# Reading a binding site through single design rounds

A phenylalanine stands out on one loop of this target: a broad aromatic ring in a stretch of leucines, a proline and a serine. The target is a DUF1854 domain-containing protein from an Armatimonadota bacterium, and the binder is a small helical protein. Every structure and every outcome below is computed; no experiment stands behind any of them.

Target sequence: MRDEGTIRLAYDVMGRFLLHRGAEPPIPVRPVRLFPLSDPEGYILLLDHEEKEVTLIRNMKELDPASRQALRQELETAYIVPEVLCIESIEEEFGVLHFVAHTDRGPRRFDVRGRGEIQFVRPGYYIIRDIDGNRFDIPNLFALDARSLALLDPYL

Starting binder sequence: SYLELRKKKFAASFKARVRVIVEEGSYDKGYEDVKEFLKKAPDEEVKKKSLEILKTFLSEPPEKKKKILLEILELIESN

Folding the sequences together gives this model.
């Protein structure tokens, strides 16, 4: 029944996490564990760039080994990488941006070597890399409050 | 407003969790994940009220647990 719609998950050469389904063009997706505490291997929601549900993976073990490994890698990045929830301040000194932000892992202060380190991934999704190599994600720019957006906007 | 978009996305995400819990009958297994998700509600009154409604969840029978989750979903979708 679903053999013609077999899903595959893989990174492209640019590092984007893509859903391949049949002959359709690949779609950039963001995976979310619905039950990270009780069932981390089950019920992985795949969202498009508008945060709409594309598909639900009932168990990672149902995926081919390569797709499962790519999905685990992308989920691990999301688990380790703090998500910026709001920006308290951005101060620029000598070309360095000093961020004070609140993340899902608590408050963080980090320095960014310039706007070039605020990387577009897909509509609404940005990655911030600090000078120490740490990664901070903004998975949905439009979920930030107005003050955070105003602080960040000059550097996008 | 961007806050209204956040509320809509929060509601949709919660609805997906409720859908799975009800379909699988996994009420107790999903409890901690639901609690932690609700702590992230963008509206502080919704967060406070939803966690209060959830307070007795583990002590209720399954049909009441379903009603509790649907009550919280309605609260989220109305605000």
């Amino acid at each position: 029944m679903r053999d013609e719609g077999t899903i595959r998950l893989a990174y492209d050469v640019m590092g984007r996490f893509l859903l391949h389904r049949g002959a359709e063009p690949p779609i950039p997706v963001r995976p979310v564990r619905l039950f990270p505490l009780s069932d981390p291997e089950g019920y992985i929601l795949l969202l498009d760039h508008e945060e709409k549900e594309v598909t639900l993976i009932r168990n990672m073990k149902e995926l081919d080994p390569a797709s499962r490994q790519a999905l685990r890698q992308e989920l691990e990045t999301a688990y380790i990488v703090p998500e910026v929830l709001c920006i308290e301040s951005i101060e620029e000194e000598f070309g360095v941006l000093h961020f004070v932000a609140h993340t899902d892992r608590g408050p963080r202060r980090f320095d960014v070597r310039g706007r070039g380190e605020i990387q577009f991934v897909r509509p609404g999704y940005y990655i911030i890399r600090d000078i120490d190599g740490n990664r901070f994600d903004i998975p949905n720019l439009f979920a930030l409050d107005a003050r955070s957006l105003a602080l960040l906007d000059p550097y996008l | 407003s961007y806050l209204e978009l956040r509320k809509k996305k929060f509601a949709a995400s919660f609805k997906a969790r409720v859908r799975v819990i009800v379909e699988e009958g996994s009420y107790d297994k999903g409890y901690e994940d639901v609690k932690e998700f609700l702590k992230k509600a963008p509206d502080e009154e919704v967060k406070k009220k939803s966690l209060e409604i959830l307070k007795t969840f583990l002590s209720e029978p399954p049909e009441k647990k379903k009603k509790i989750l649907l009550e919280i979903l309605e609260l989220i979708e109305s605000n």

The ring is target Phe35, in the loop that runs from Leu34 to Asp39. In the starting model, binder Val20 and Ile21 on the first helix pack against it, while Arg17 lies on Leu34. On the second helix, Asp33 reaches Phe35, Leu37 and Ser38. Charged pairs surround this core: binder Arg19 with target Glu53, Glu24 with Arg58, Lys29 with Asp39.

Each round applies its substitutions to the template, the best design so far.

## 1. Arg19Gly, Glu24Phe, Glu36Phe

What happens when two first-helix residues, Arg19 and Glu24, become Gly and Phe, and Glu36 on the second helix becomes Phe?

Prediction: the trio is expected to reduce affinity, so the template stays. Arg19's salt bridge with target Glu53 disappears. Glu24 gives up a hydrogen bond to Tyr43 and a salt bridge with Arg58, though Phe24 packs on Tyr43, Leu56 and Arg58. Phe36 still packs on Leu37, and the pose shifts. Leaving Glu53's charge unanswered may contribute, but the three effects cannot be separated.

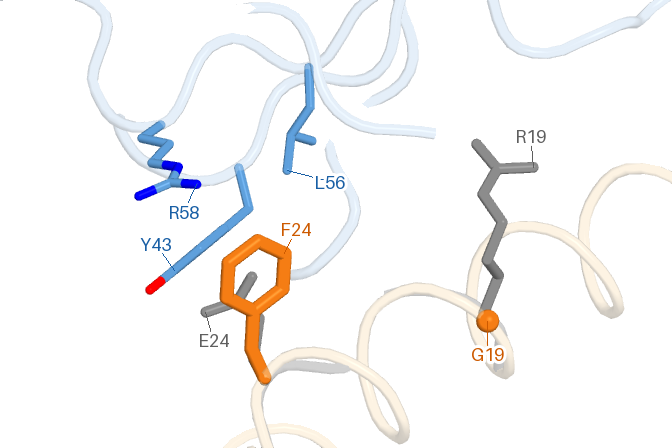
Glu24Phe and Arg19Gly near target Tyr43, Leu56 and Arg58, the old binder laid onto the new pose; old side chains are gray, new ones orange, target residues blue. Each close-up shows one of several predicted models, with close polar atoms joined by dashes; the discussion ignores those that don't recur across predictions.

## 2. Tyr2Phe, Asp33Glu

How does the design respond when Tyr2, near the start of the first helix, becomes Phe and Asp33 on the second becomes Glu?

Prediction: the pair scores level with the template, which is kept. Residue 2 has no steady target contact in either form. Glu33 keeps Asp33's packing on Phe35 and Leu37 and its hydrogen bonds to Leu37 and Ser38, probably because it is still an acid. The pose shifts: Lys29 loses its contacts with Ser38 and Asp39, while Ala16 gains packing on Leu45.

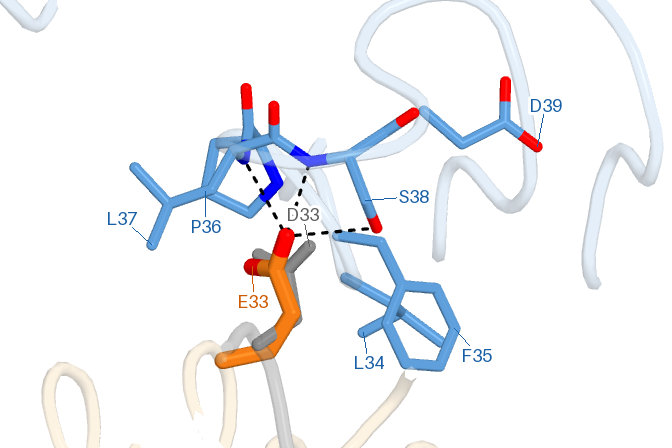
Asp33Glu with target Leu34, Phe35, Pro36, Leu37, Ser38 and Asp39.

## 3. Tyr2His, Val20Pro, Glu24Gln

What if three first-helix positions change together, to His2, Pro20 and Gln24?

Prediction: this combination is strongly disfavored by the calculation, and the template stands. Val20 had packed on Phe35 and Tyr43, and Glu24 had bonded to Tyr43 and Arg58. The model no longer settles on a trustworthy pose, so the new contacts cannot be read. Proline tends to disrupt helices, which is a likely part of the trouble.

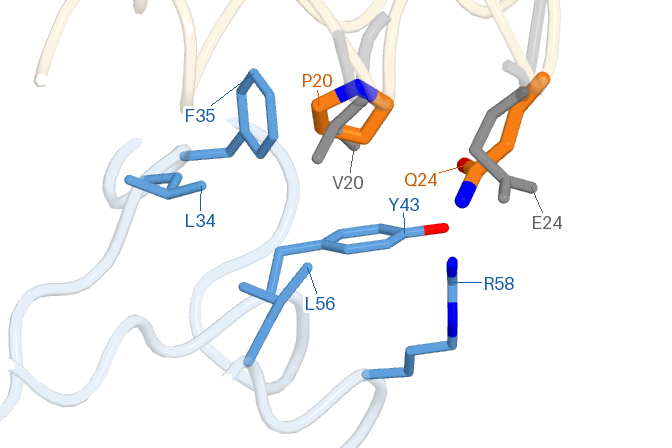
Val20Pro and Glu24Gln with target Leu34, Phe35, Tyr43, Leu56 and Arg58, the variant laid onto the earlier design's pose.

## 4. Arg19His, Val20Lys

What do His19 and Lys20 do, side by side on the first helix?

Prediction: the pair scores far below the template, which remains in use. In the template, Arg19 pairs with target Glu53 and Val20 packs on Phe35 and Tyr43. Again no reliable placement emerges. A plausible reason is that Lys20 brings a charge to a spot where a nonpolar side chain had met two aromatic rings, though His19 may share the blame.

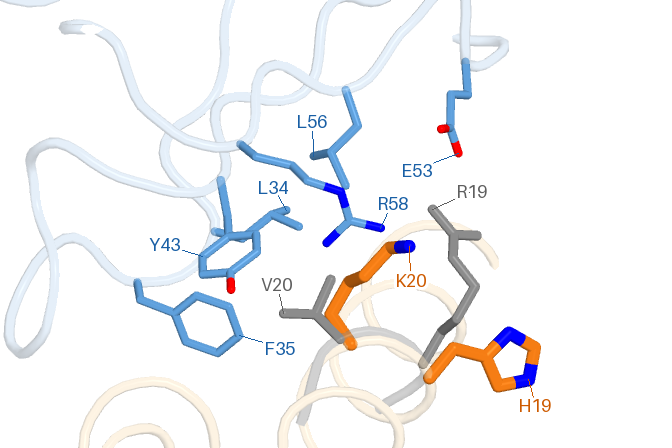
Val20Lys and Arg19His with target Leu34, Phe35, Tyr43, Glu53, Leu56 and Arg58, the variant laid onto the earlier design's pose.

## 5. Gly30Tyr

What does a Tyr do in place of Gly30, early in the second helix?

Prediction: the substitution is expected to enhance affinity, and Tyr30 joins the template. Gly30 had only grazed Phe35 and Ser38; Tyr30 packs on both. Elsewhere, Tyr2 now packs on His102, Leu5 on Leu85 and Arg17 on Phe35, while Glu24 loses its salt bridge with Arg58 and Lys29 its contacts with Asp39. As the only change, Tyr30 earns the credit, probably by offering Phe35 an aromatic partner.

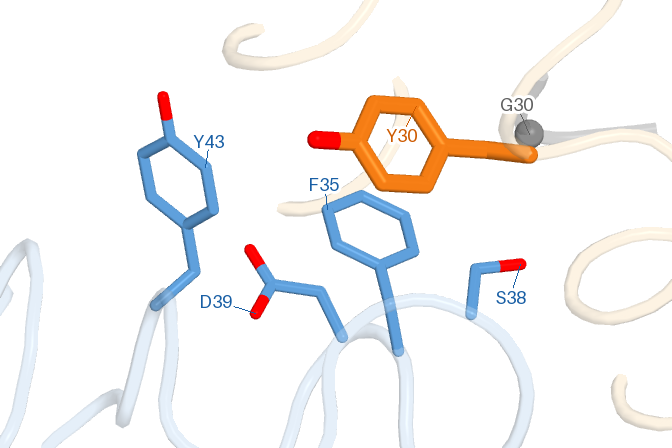
Gly30Tyr with target Phe35, Ser38, Asp39 and Tyr43, the old binder laid onto the new pose.

## 6. Tyr2Met, Ser13Asn, Asp33Ser

How does the new template take Met2 and Asn13 on the first helix together with Ser33 on the second?

Prediction: the trio scores far below the template, which is unchanged. Tyr2 had packed on Leu85, Cys86 and His102, Ser13 had lightly touched Val32 and Leu34, and Asp33 had held Phe35, Leu37 and Ser38. The variant has no dependable pose. Ser33 is shorter than Asp and uncharged, a possible cause that this grouping cannot isolate.

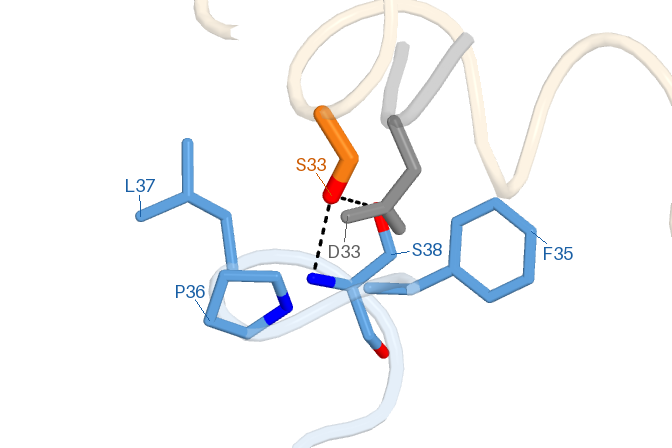
Asp33Ser with target Phe35, Pro36, Leu37 and Ser38.

## 7. Lys9Arg, Glu23Gln

What changes when Lys9 becomes Arg and Glu23 becomes Gln, both on the first helix?

Prediction: essentially nothing; the pair scores even with the template, which is kept. Lys9 packs on Glu51 and forms a salt bridge with Glu83, despite the like charge of nearby Arg30. Arg9 pairs with both acids and also packs on Arg30. Gln23 loses a faint touch on Arg58. Keeping the positive charge at position 9 probably explains the steadiness.

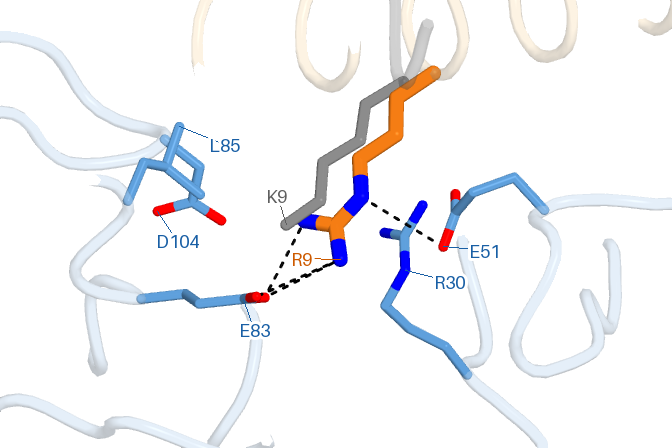
Lys9Arg with target Arg30, Glu51, Glu83, Leu85 and Asp104.

## 8. Ala12Gly, Glu24Ala, Asp33Tyr

What is the effect of Gly12 and Ala24 on the first helix with Tyr33 on the second?

Prediction: the trio is heavily disfavored by the calculation, and the template holds. Ala12 had made only slight contact with Glu51, Glu24 had bonded to and packed on Tyr43, and Asp33 had gripped the Leu37–Ser38 stretch. The variant's pose is too uncertain to interpret. Tyr33 is bulky and lacks the acid, which may matter, but three changes are mixed here.

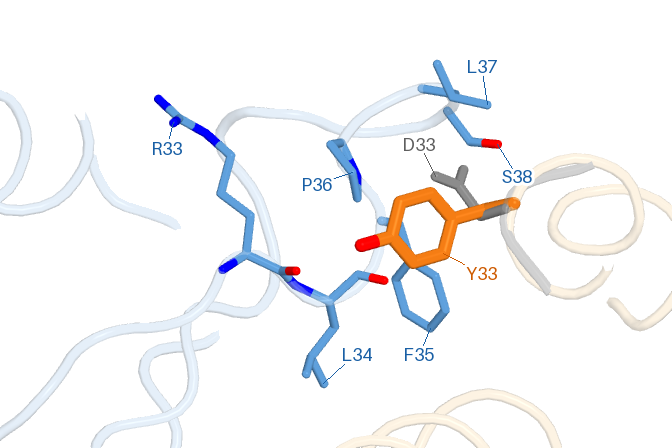
Asp33Tyr with target Arg33, Leu34, Phe35, Pro36, Leu37 and Ser38, the variant laid onto the earlier design's pose.

## 9. Glu24Met

What if Glu24, near the end of the first helix, alone becomes Met?

Prediction: the substitution scores about the same as the template, which stays. Glu24's hydrogen bond to Tyr43 goes, leaving Met24 with a light touch on that ring. Tyr2 also loses His102, and Leu5 loses Leu85. The contacts do not explain why these losses cost nothing, but they suggest that the Tyr43 bond is not essential.

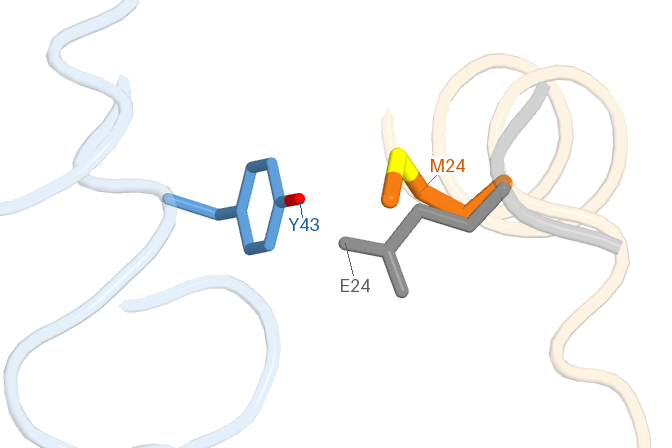
Glu24Met with target Tyr43.

## 10. Lys9Leu, Arg17Tyr

How does the first helix fare with Leu9 and Tyr17?

Prediction: the pair is expected to reduce affinity greatly, so the template remains. Leu9 still packs on Glu51 but cannot form Lys9's salt bridge with Glu83. Tyr17 keeps its packing on Leu34 and Phe35 and a hydrogen bond to Leu34's backbone, losing the one to Arg33's. Tyr2 and Leu5 also lose contacts. The missing charge at position 9 may contribute, yet the contacts do not account for so large a drop.

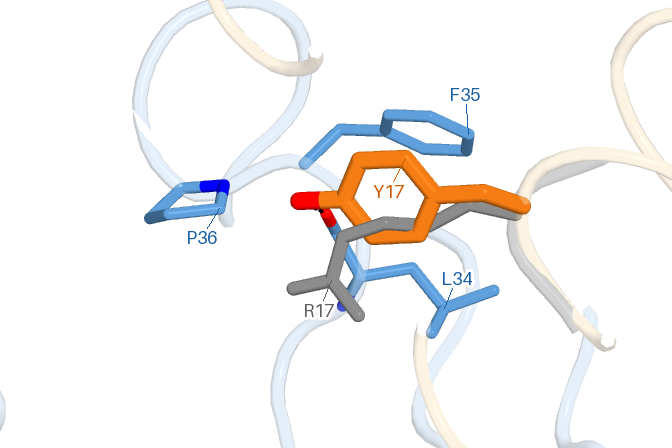
Arg17Tyr with target Leu34, Phe35 and Pro36, the old binder laid onto the new pose.

## 11. Asp33Asn

What does Asn do at position 33 when nothing else changes?

Prediction: it scores below the template, which is kept. Asn33 still packs on Phe35 and Leu37 and hydrogen-bonds Ser38 and Leu37's backbone, but the bond to Ser38's backbone is gone. Tyr30 stops packing on Ser38. Since Asn is nearly the same size as Asp, the lost negative charge is the likely reason.

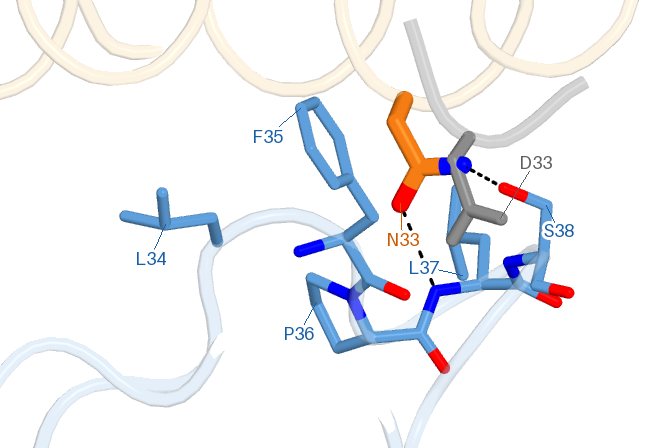
Asp33Asn with target Leu34, Phe35, Pro36, Leu37 and Ser38.

## 12. Lys29Glu, Asp33Glu

What follows when Lys29 and Asp33, both on the second helix, become Glu?

Prediction: the pair is disfavored by the calculation, and the template stands. Lys29's backbone had hydrogen-bonded Ser38; Glu29 merely brushes it. Glu33 keeps Asp33's bonds and adds packing on Pro36 and Ser38, and Glu24 regains its salt bridge with Arg58. Glu33 fared evenly in round 2, so suspicion falls on Glu29, whose negative charge may sit poorly near Asp39. That remains unproven.

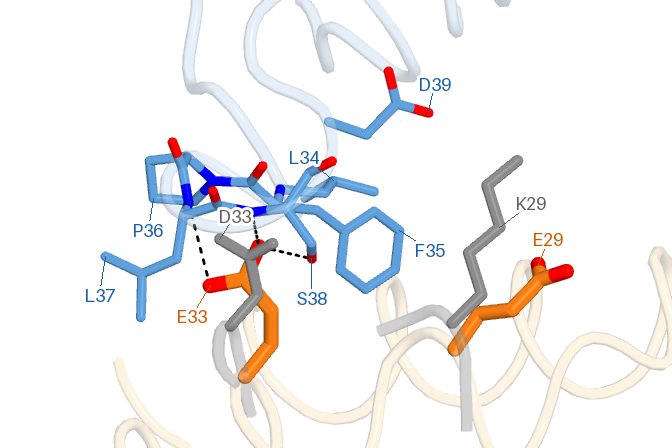
Asp33Glu and Lys29Glu with target Leu34, Phe35, Pro36, Leu37, Ser38 and Asp39.

## 13. Tyr2Phe, Glu23Val

What happens with Phe2 and Val23 on the first helix?

Prediction: no real difference; the pair matches the template, which is retained. The pose shifts, and Phe2 has none of Tyr2's steady packing on Leu85, Cys86 and His102. Leu5 loses Leu85, and Val23 loses Glu23's slight touch on Arg58. These outlying contacts seem to carry little weight.

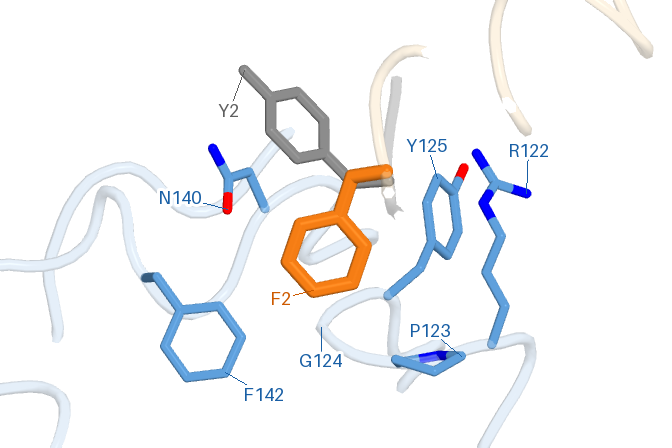
Tyr2Phe with target Arg122, Pro123, Gly124, Tyr125, Asn140 and Phe142, the old binder laid onto the new pose.

## 14. Val20Leu, Glu23Phe, Asp33Asn

What do Leu20 and Phe23 on the first helix do alongside Asn33 on the second?

Prediction: the trio scores far below the template, which does not change. Val20's packing on Phe35 and Tyr43 and Asp33's bonds can no longer be traced, because the model finds no convincing pose. Asn33 was unfavorable alone, so its missing charge probably contributes; the shares of Leu20 and Phe23 are unknown.

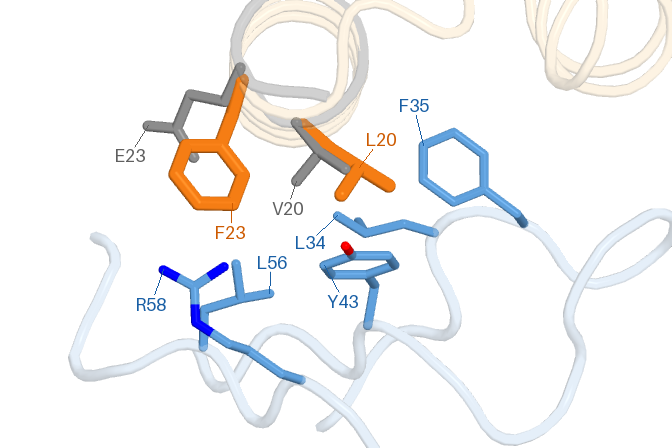
Val20Leu and Glu23Phe with target Leu34, Phe35, Tyr43, Leu56 and Arg58, the variant laid onto the earlier design's pose.

## 15. Tyr2Asn, Arg17Lys

How does the first helix behave with Asn2 and Lys17?

Prediction: the pair scores above the template and becomes the new one. Asn2 has no steady target contact. Lys17 keeps Arg17's packing on Leu34 and Phe35 and the bond to Leu34's backbone, but not the bond to Arg33's. Leu5 moves from Leu85 to Glu50 and Glu51, Arg6 leaves Leu85, and Lys9 loses Glu83. These contacts do not explain the gain, and neither substitution can claim it alone.

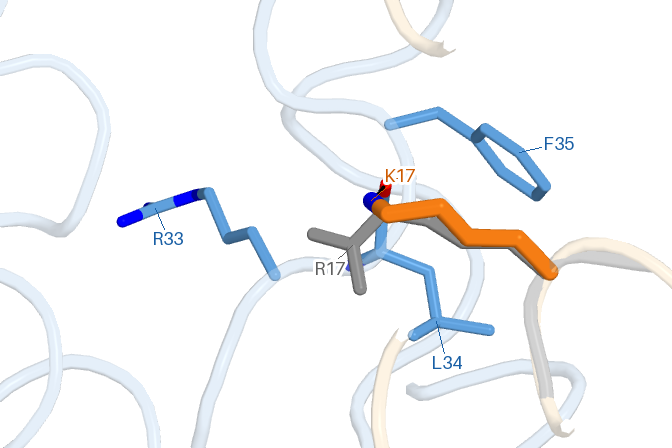
Arg17Lys with target Arg33, Leu34 and Phe35, the old binder laid onto the new pose.

## 16. Glu24Gln, Asp33Thr, Glu36Arg

What if Gln24 on the first helix meets Thr33 and Arg36 on the second?

Prediction: the trio is expected to reduce affinity sharply, and the template stays. Glu24 had bonded to Tyr43, Asp33 had held Leu37 and Ser38, and Glu36 had packed on Leu37. No pose can be trusted afterward. Thr33 lacks the acid's charge, a likely factor among three.

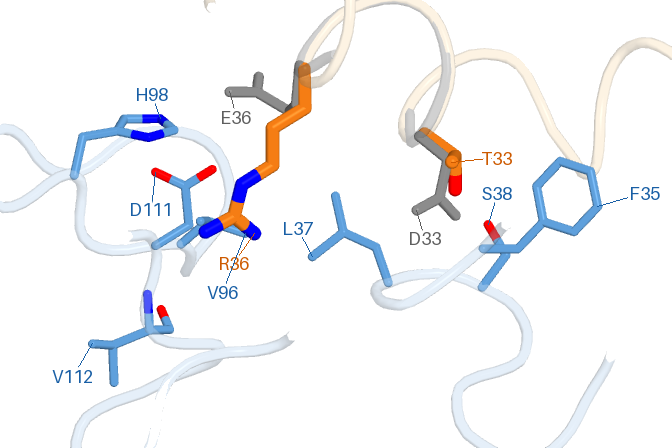
Asp33Thr and Glu36Arg with target Phe35, Leu37, Ser38, Val96, His98, Asp111 and Val112, the variant laid onto the earlier design's pose.

## 17. Lys17Arg, Lys35Arg

What does Arg do at position 17 on the first helix and position 35 on the second?

Prediction: the pair scores below the template, which is kept. Arg17 packs as Lys17 did and regains a hydrogen bond to Arg33's backbone. Residue 35 has no steady target contact either way. The pose shifts, and Leu5 leaves Glu50 and Glu51. The contacts give no clear reason, but an added hydrogen bond evidently does not guarantee a better prediction.

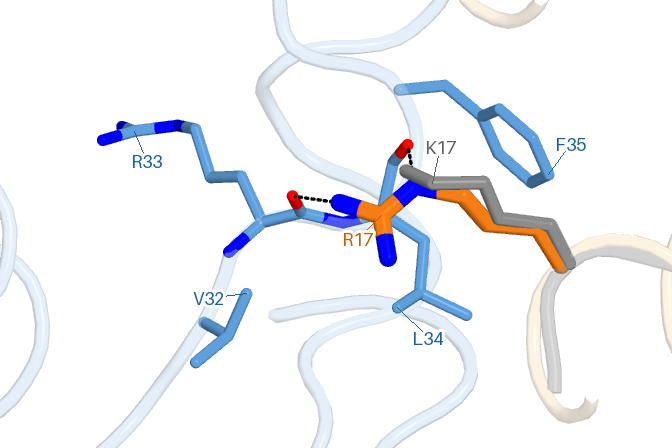
Lys17Arg with target Val32, Arg33, Leu34 and Phe35, the old binder laid onto the new pose.

## 18. Val20Phe, Tyr30Ala, Lys40Asp

How do Phe20 on the first helix and Ala30 and Asp40 on the second work together?

Prediction: the trio is strongly disfavored by the calculation, so the template remains. Phe20 packs more widely than Val20, adding Leu34 and Leu56 to Phe35 and Tyr43. Ala30 keeps Phe35 but loses Ser38, and residue 40 has no steady contact. Ala16 also leaves Leu45. Losing the aromatic ring at position 30 fits the drop, though the trio cannot be untangled.

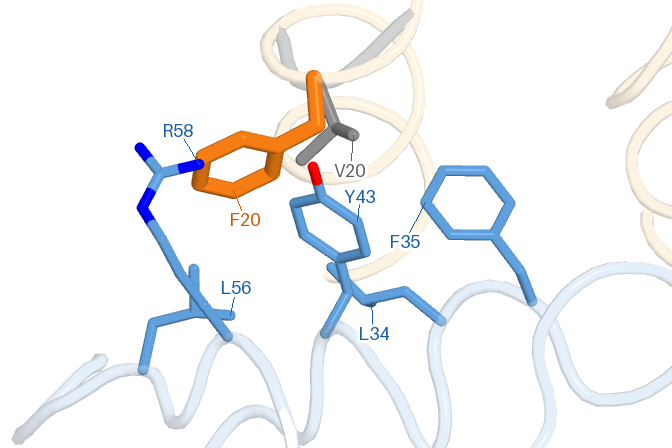
Val20Phe with target Leu34, Phe35, Tyr43, Leu56 and Arg58, the old binder laid onto the new pose.

## 19. Ser13Thr, Lys17Met, Gly25Asn

What comes of Thr13 and Met17 on the first helix, with Asn25 in the loop after it?

Prediction: the trio scores above the template and replaces it. Met17 gives up Lys17's bond to Leu34's backbone but still packs on Leu34 and Phe35. Thr13 lightly touches Val32, Leu34, Leu45 and Leu47, two more residues than Ser13. Asn25 has no steady contact. An uncharged side chain may suit the nonpolar surface under position 17, but the gain belongs to the group.

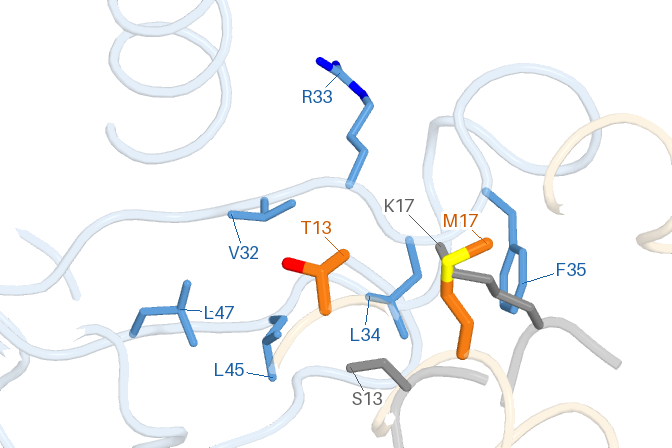
Lys17Met and Ser13Thr with target Val32, Arg33, Leu34, Phe35, Leu45 and Leu47.

## What this target wants from a binder

The best design overall is the one from round 19, predicted to be far better than the start. It carries Tyr2Asn, Ser13Thr, Arg17Met, Gly25Asn and Gly30Tyr.

Final binder sequence: SNLELRKKKFAATFKAMVRVIVEENSYDKYYEDVKEFLKKAPDEEVKKKSLEILKTFLSEPPEKKKKILLEILELIESN

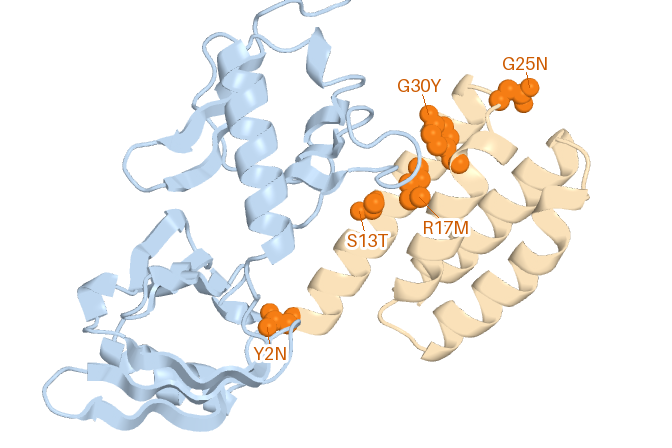
The whole final complex, target pale blue and binder pale orange, with side chains that differ from the start shown as orange spheres.

The predictions favor a binder that surrounds Phe35 and holds the loop beside it. The clearest lesson is position 30, where Tyr improves on Gly by itself. Position 33 wants an acid: Asn alone is worse, Ser, Thr and Tyr appear only in heavily losing groups, and Glu is tolerated in one pair but not in another.

Position 20 is best left as Val, since Pro, Lys, Leu and Phe all sit in groups that fall far, though none was tested alone. Position 17 favors a side chain that lies on Leu34 and Phe35; Lys and then Met arrive with gains, always in company. Keeping Arg19 opposite Glu53 and a positive charge at position 9 near Glu51 looks prudent, again on grouped evidence.

Position 24 is more forgiving, as Met alone changes little, and contacts made by residue 2 seem dispensable. What to avoid, on these predictions, is removing the acid at 33, disturbing Val20, or counting contacts as if each were worth the same.